# Reading a minibinder interface on quercetin 2,3-dioxygenase

The target is quercetin 2,3-dioxygenase from Streptomyces.

Target sequence: MTLAYLAQREQQQKLEWLDGGTFSVLLGKDATEGKLTVGRFDVPRGEAPPFHLHTREDEVFLLVKGTAVVWCGEEEHELGEGGIVYLPRGIPHSYRITSERADLLMIATPGGIEGMFRHAGRDLATPRPEDFEISPSLLAEAAGLYGNIVVGPPR

Starting binder, 65 residues: KMTIEELIKLLKESGKYGYILNFLVSEFLWTNDDYTKEDFEELKSGVKDEKAKSEIQEIIDVLFK

Computed backbone of the complex, before any changes:
Amino acid sequence: MTLAYLAQREQQQKLEWLDGGTFSVLLGKDATEGKLTVGRFDVPRGEAPPFHLHTREDEVFLLVKGTAVVWCGEEEHELGEGGIVYLPRGIPHSYRITSERADLLMIATPGGIEGMFRHAGRDLATPRPEDFEISPSLLAEAAGLYGNIVVGPPR
Amino acid sequence: KMTIEELIKLLKESGKYGYILNFLVSEFLWTNDDYTKEDFEELKSGVKDEKAKSEIQEIIDVLFK
């Protein structure tokens, strides 16, 4: 019996995400008794979700590599390599990747948001359907099921 | 008859239809496009969850009798 939870890179679930990006589940809610989720994005320039808020979790992004602009409420911030940002629930936010590629760590508390990515994304361990796409309908469903509310366009 | 803004406000006040709101805001609010029955049929066909499909059908039945 181990008290710690350990997931080596090959044990971590990787999901195909928008525009050639990936989202990896490093610690899902089941690993942390629902206390937090840790995920990791590998995403290209121009990645920008619509302006949205979370109803269930606070979010932290740590920029392992790359650069981004982050919006939270009325604030605009530049986030550089090694930078960290706290995005409280209930406050609309968005971001845009400004480097050619970025590597972001995402921490959410409480855990569970990985379910959204599992709903709309494709597990890289499975065969890719030739016509695979994360459609607007599917993304809207996934966001809604996990308590995210779209409030404005991407900036 | 109902504008997209009026529909979104009504659905927000109900507290129930978050994924439909996300779709409507994302696809129509900033383009000023009017919604149609076909848009809701497309939404229904594009979601995975059977409960979601059923809820969308309820909206279709109310809006487009």
């Amino acid at each position: 019996m181990t008290l710690a939870y350990l997931a080596q890179r090959e044990q971590q679930q990787k999901l195909e995400w928008l525009d050639g990006g990936t989202f990896s589940v490093l610690l899902g809610k089941d690993a942390t008794e629902g206390k937090l989720t840790v995920g990791r994005f590998d995403v290209p320039r121009g990645e920008a979700p619509p302006f949205h808020l979370h109803t269930r979790e606070d979010e932290v992004f740590l920029l392992v590599k790359g650069t981004a602009v982050v919006w939270c409420g009325e604030e605009e911030h530049e986030l550089g390599e090694g930078g960290i940002v706290y995005l409280p629930r209930g406050i609309p936010h968005s971001y845009r990747i400004t480097s050619e590629r970025a590597d972001l760590l995402m921490i959410a508390t409480p855990g569970g948001i990985e379910g959204m990515f599992r709903h709309a994304g494709r597990d890289l361990a499975t065969p890719r359907p030739e016509d695979f796409e994360i459609s607007p309908s599917l993304l809207a469903e996934a966001a809604g099921l996990y308590g995210n509310i779209v409030v404005g366009p991407p900036r | 008859k109902m504008t997209i803004e009026e529909l979104i406000k009504l659905l927000k006040e109900s507290g129930k239809y978050g994924y439909i709101l996300n779709f409507l805001v994302s696809e129509f609010l900033w383009t000023n496009d009017d919604y149609t029955k076909e848009d809701f049929e497309e939404l229904k066909s594009g979601v995975k969850d059977e409960k979601a499909k059923s809820e969308i059908q309820e909206i279709i039945d109310v809006l487009f009798k």

Every structure and every binding outcome described here is computed, not measured.

## Helix 2 beside G144 and I149

The first variant carries one mutation, G18Q, compared with the starting design, which serves as the first running best. G18 sits on the binder's helix 2 and makes only slight contact with the target's G144. If G18Q is introduced, the predicted verdict for binding is a large improvement. In the model, Q18 rests against the target's I149. Glycine has no side chain, so the likely gain is simply added contact surface. G18Q is carried forward.

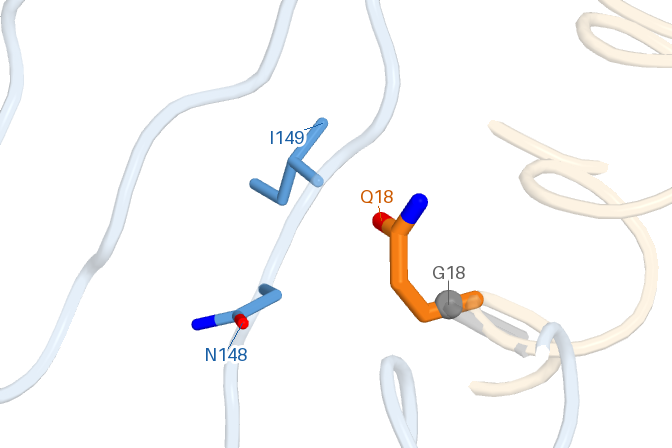
Close-up of G18Q near the target's N148 and I149, with the old side chain in gray, the new one in orange and the target's residues in blue. Each close-up shows one of several predicted models, with close polar atoms joined by dashes; only those that persist from model to model count as bonds in the text.

The next variant combines Q18M/N22L/A52E. In the running best, Q18 touches the target's I149. N22, also on helix 2, touches A140 and V150, and its side chain hydrogen-bonds to the backbone of N148 and V150. A52, on helix 4, only grazes E141. This variant may render the binder far less potent than the running best, by prediction, and the running best stays. The model finds no reliable placement for it, so there are no new contacts to read. One plausible factor is that leucine cannot replace asparagine's hydrogen bonds, but three mutations arrive together and none can be singled out.

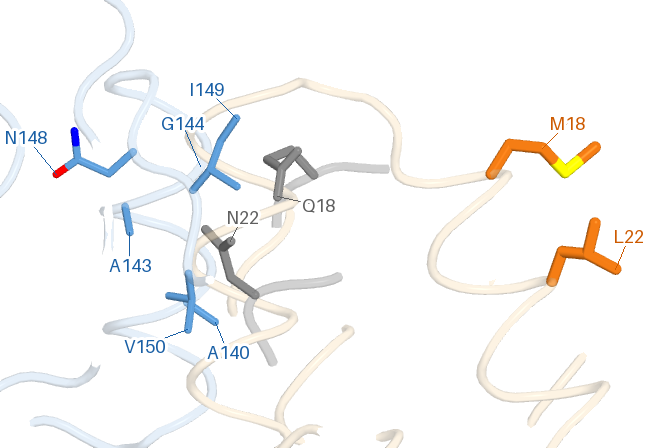
N22L and Q18M, laid onto the earlier design's pose, near the target's A140, G144, I149 and V150.

## Helix 2 and the end of helix 3

Here the mutations are Y19Q/E27V/G46W. Y19, on helix 2, lightly touches the target's A140, E141 and G144. E27, farther along the same helix, rests on P136. G46, at the end of helix 3, comes only lightly against S135, S137 and L138. The predicted interface of Y19Q/E27V/G46W is likely much worse than that of the running best, which is kept. No dependable pose emerges, and the contacts cannot say which of the three mutations matters most.

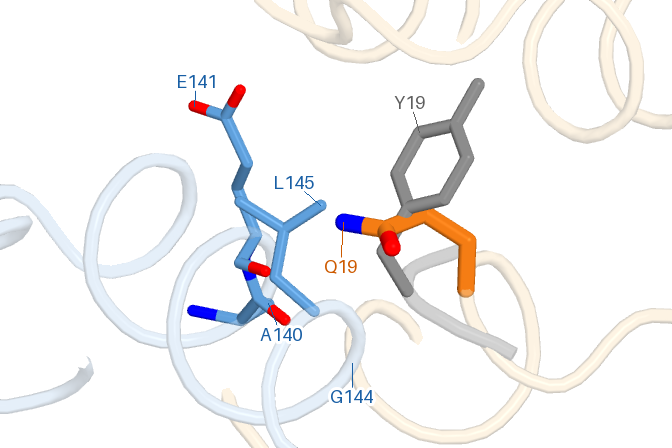
Close-up of Y19Q near the target's A140, E141, G144 and L145.

The following variant changes position 46 alone, with G46L. The glycine's neighbors are again the target's S135, S137 and L138. Relative to the running best, G46L probably binds much worse, according to the model, and it is not carried forward. Again the pose is lost. Since this mutation stands alone, the inference is firmer: there is probably little room for a bulky side chain at 46, which would also fit the result with tryptophan.

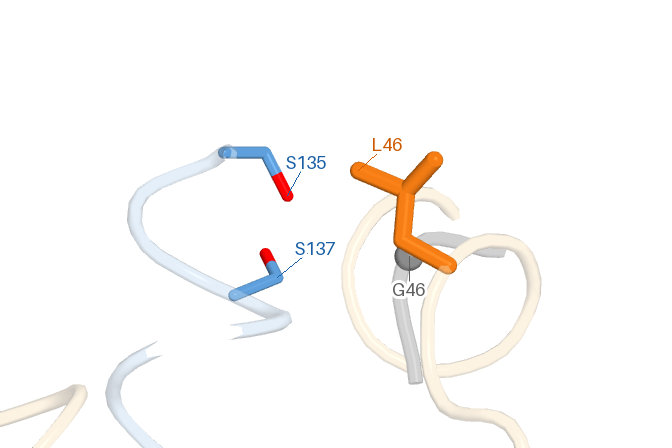
Close-up of G46L near the target's S135 and S137.

## The corner around E141

Now come Y19A/D49T. Y19 still makes its light contacts with A140, E141 and G144. D49, in the loop after helix 3, forms a hydrogen bond from its backbone to the target's E141, while its negative side chain lies close to that residue's negative charge. The Y19A/D49T variant is predicted to be a far stronger binder than the running best, and it replaces it. A19 now rests on E141. T49 keeps the backbone hydrogen bond, and its side chain adds another to E141 along with direct contact. Elsewhere, Q18 reaches G144, N22 hydrogen-bonds to the backbone of A140, and A52 settles on E141. Removing the like charge probably helps, though the share due to Y19A is unknown.

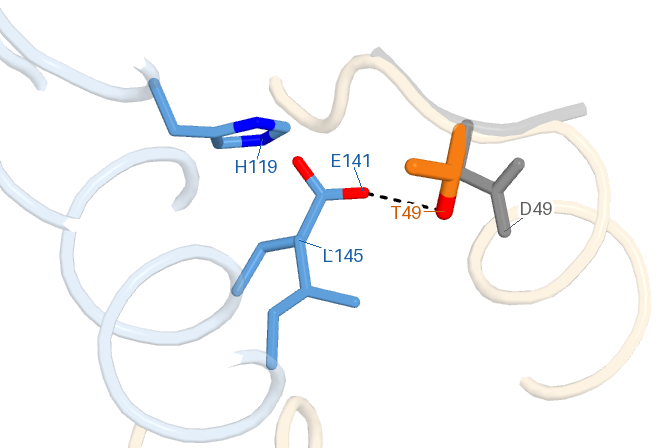
Close-up of D49T near the target's H119, E141 and L145.

Next is F23E/V25I/T49D. F23 and V25 both sit on helix 2: F23 lies against the target's P136 and S137, V25 against V150 and V151. T49 has the E141 contacts just described. If these three mutations are introduced, the predicted verdict for binding is a large impairment, so the running best is unchanged. The model gives no trustworthy pose. T49D brings back a negative charge beside E141, which may contribute, but the three effects cannot be separated.

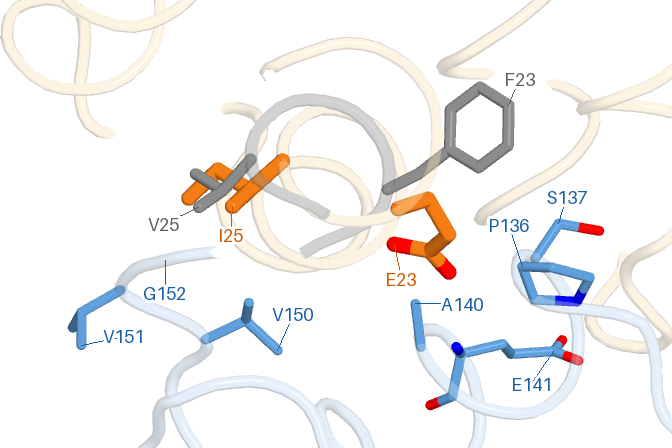
Close-up of F23E and V25I near the target's P136, S137, V150 and V151.

The next variant is A19K on its own. A19 rests on the target's E141. A19K may render the binder far less potent than the running best, the model predicts, and it is set aside. K19 does touch E141, G144 and L145, but Q18 loses its contact with G144. A positive charge near E141 might sound attractive, so the result is instructive: the longer side chain probably crowds its surroundings, and opposite charge does not make up for it.

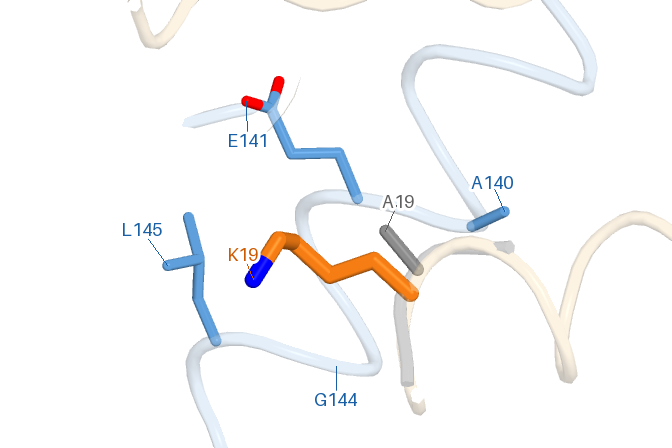
Close-up of A19K near the target's A140, E141, G144 and L145.

A19R/N22Y/W30Y follows. A19 touches E141. N22 touches A140 and V150 and hydrogen-bonds through its side chain to the backbone of A140, N148 and V150. W30, toward the far end of helix 2, covers the target's G152 and P153. The predicted interface of this variant is likely much worse than that of the running best, which remains in place. With no settled pose and three mutations at once, the contacts do not explain which change does the harm.

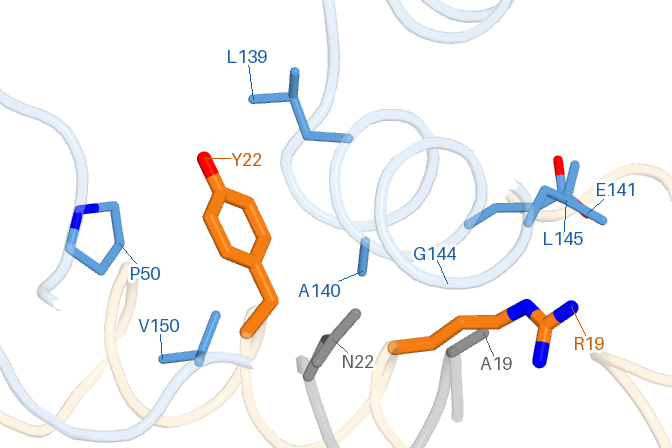
Close-up of N22Y and A19R near the target's A140, E141, G144 and V150.

The next pair is A19L/T49V. A19 rests on E141, while T49 holds E141 through a backbone hydrogen bond, a side-chain hydrogen bond and direct contact. Relative to the running best, A19L/T49V probably binds much worse, as modelled, and is not kept. Its pose is unresolved. Valine is close to threonine in size but lacks the hydroxyl group, so losing the side-chain hydrogen bond is a reasonable suspect. The larger residue at 19 is another.

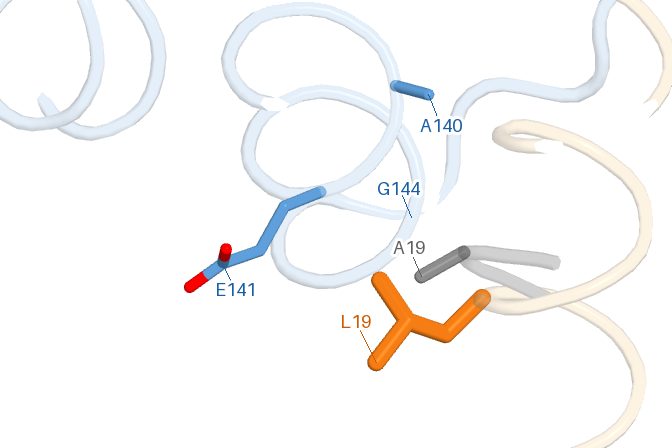
Close-up of A19L near the target's A140, E141 and G144.

## The long face of helix 2

This variant has A19Y/F23Y/E27I, all on helix 2. A19 touches E141, F23 lies on P136 and S137, and E27 rests on P136. The A19Y/F23Y/E27I variant is predicted to be a weaker binder than the running best, a plain loss rather than a large one, and the running best stands. Y19 still meets E141, and Y23 adds A140 to its contacts, but I27 only skims P136. E42 gains a backbone hydrogen bond to S137. Against that, Q18 loses G144, N22 loses its hydrogen bond to A140, and A52 loses E141. Bulk at 19 may disturb these neighbors, but the grouping leaves that open.

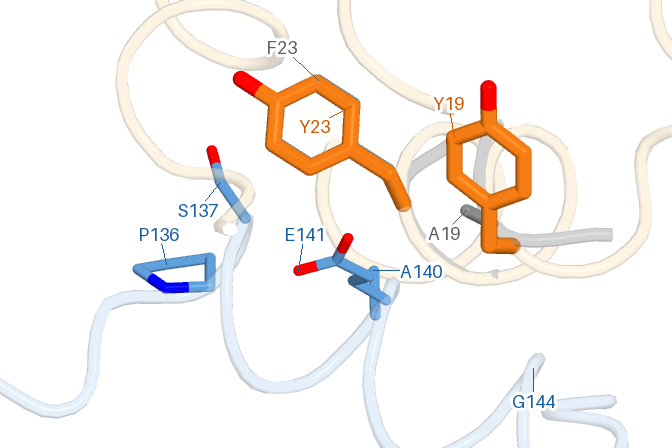
Close-up of F23Y and A19Y near the target's P136, S137, A140 and E141.

N22M comes alone. N22 makes side-chain hydrogen bonds to the backbone of the target's A140, N148 and V150, and touches A140 and V150 directly. If N22M is introduced, the predicted verdict for binding is a large impairment, and N22 stays. No firm pose survives. Methionine is largely nonpolar and a poor substitute for those hydrogen bonds, which is the likely reason.

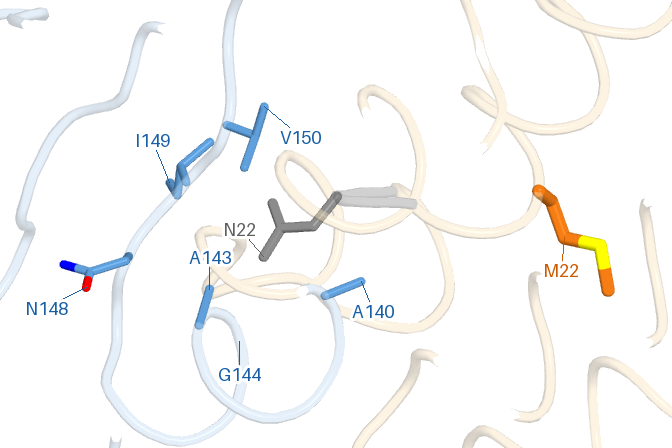
N22M, laid onto the earlier design's pose, near the target's A140, N148, I149 and V150.

V47Y/T49V changes two loop residues. V47 touches the target's S137 and E141, and T49 makes its hydrogen bonds and contact with E141. The pair may render the binder far less potent than the running best, by the model's estimate, and is dropped. The pose is uncertain. The missing threonine hydroxyl could again matter, but so could the much larger side chain at 47.

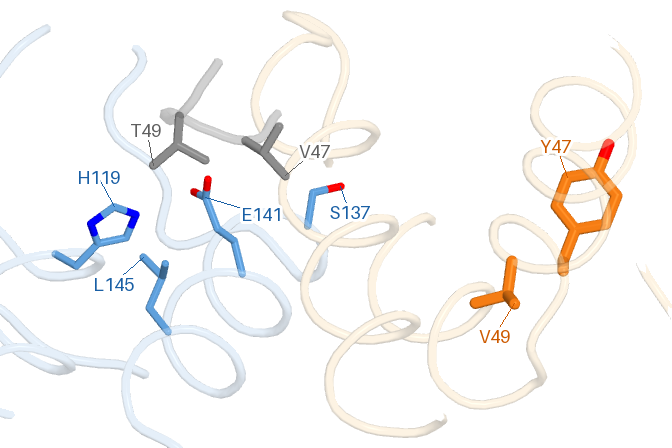
T49V and V47Y, laid onto the earlier design's pose, near the target's H119, S137, E141 and L145.

F23K/V25A/L43M spans helices 2 and 3. F23 lies on P136 and S137, V25 on V150 and V151, and L43, on helix 3, on S137. The predicted interface of this variant is likely about equal to that of the running best, which is therefore retained. K23 and A25 keep their predecessors' contacts, while M43 has only a loose hold on S137. The surviving contacts probably explain the small net effect, although individual gains and losses could be canceling out.

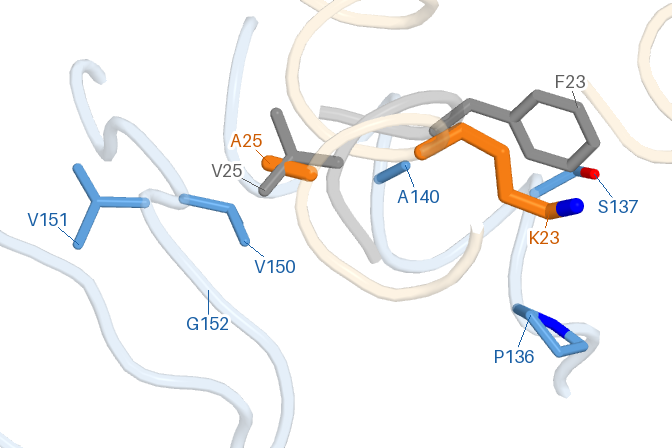
Close-up of V25A and F23K near the target's P136, S137, V150 and V151.

N22V/L43R is next. N22 has its hydrogen bonds to the backbone of A140, N148 and V150, and L43 touches S137. Relative to the running best, N22V/L43R probably binds much worse, the model suggests, and it goes no further. V22 has no lasting contact with the target. R43 still touches S137 and gains a backbone hydrogen bond to it, yet F23 lets go of both P136 and S137. Valine's inability to hydrogen-bond through its side chain is the likelier problem, though L43R is not cleared.

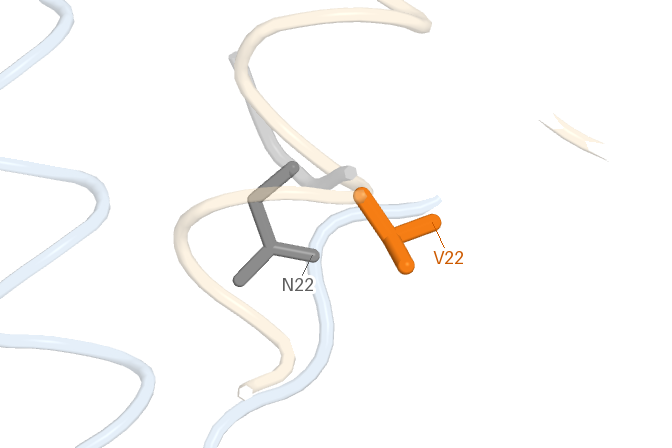
Close-up of N22V, with the old binder laid onto the new pose and no target residue close enough to be drawn.

## Around P136, S137 and A140

L10F/F23Y/A52V touches three helices. L10, on helix 1, has no lasting contact with the target. F23 lies on P136 and S137, and A52, on helix 4, on E141. The L10F/F23Y/A52V variant is predicted to be a stronger binder than the running best, a plain gain, and it takes over. F10 still makes no lasting contact with the target. Y23 keeps P136 and S137 and adds A140, and V52 stays on E141. The added contact at 23 may help, but the credit cannot be divided among the three.

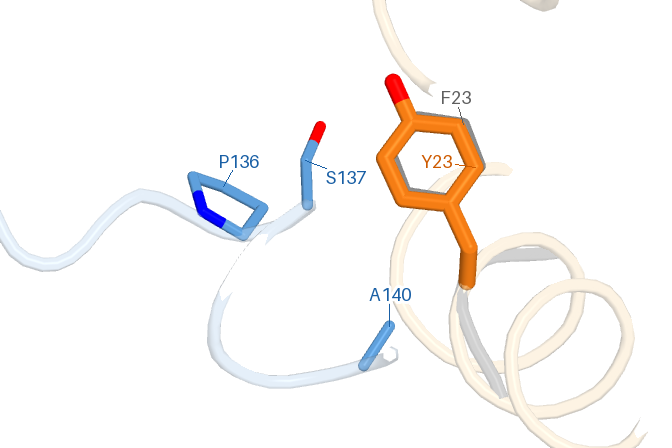
Close-up of F23Y near the target's P136, S137 and A140.

E27K is a single mutation. E27 rests on the target's P136. If E27K is introduced, the predicted verdict for binding is essentially no change, so E27 is kept. K27 has no lasting contact with the target, and Y23 loses P136 and A140. The contacts alone do not explain why so little changes.

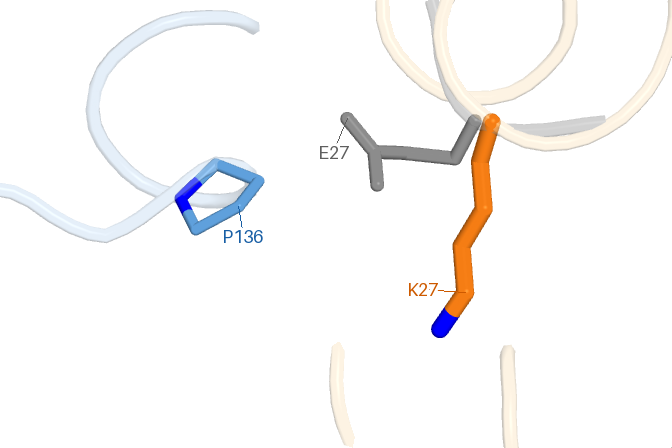
Close-up of E27K near the target's P136.

## The complete interface

The overall best is the L10F/F23Y/A52V variant, which also carries G18Q, Y19A and D49T. It is predicted to bind far better than the starting design.

Final binder: KMTIEELIKFLKESGKYQAILNYLVSEFLWTNDDYTKEDFEELKSGVKTEKVKSEIQEIIDVLFK

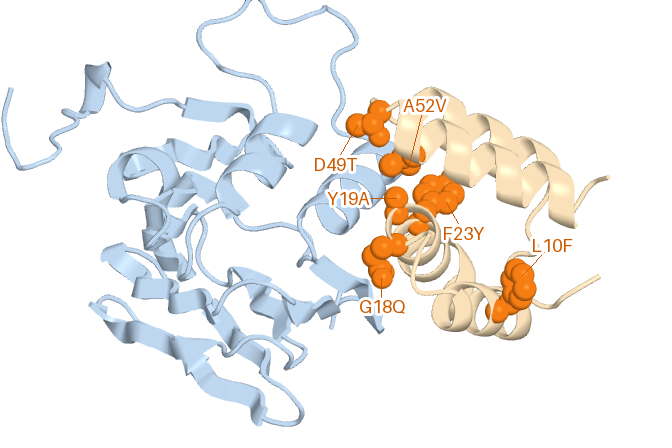
The whole final complex, with the target in pale blue, the binder in pale orange and the side chains that differ from the start as orange spheres.

## What this target wants from a binder

The predictions favor a polar, hydrogen-bonding side chain at 22, where asparagine reaches the target's backbone. Methionine alone is predicted to be far worse, and leucine, tyrosine and valine all appear in losing combinations. At 18, glutamine is strongly favored over glycine.

Around the target's E141, they favor a small residue at 19 and threonine at 49. Lysine at 19 fails on its own, while the evidence against other large residues there, and against valine or a return to aspartate at 49, comes only from combinations. Position 46 is best left as glycine, since leucine alone is costly.

An aromatic residue at 23 suits the surface formed by P136, S137 and A140, but it is not strictly required: lysine there is part of a variant predicted to match the running best. Position 27 tolerates lysine. W30 covers G152 and P153, and K48 hydrogen-bonds through its side chain to the backbone of H119. W30 was replaced only within a losing combination and K48 never, so keeping both is the cautious choice.

In short, the predictions favor keeping N22's hydrogen bonds, fitting small or uncharged side chains around E141, and avoiding bulk at 19 and 46.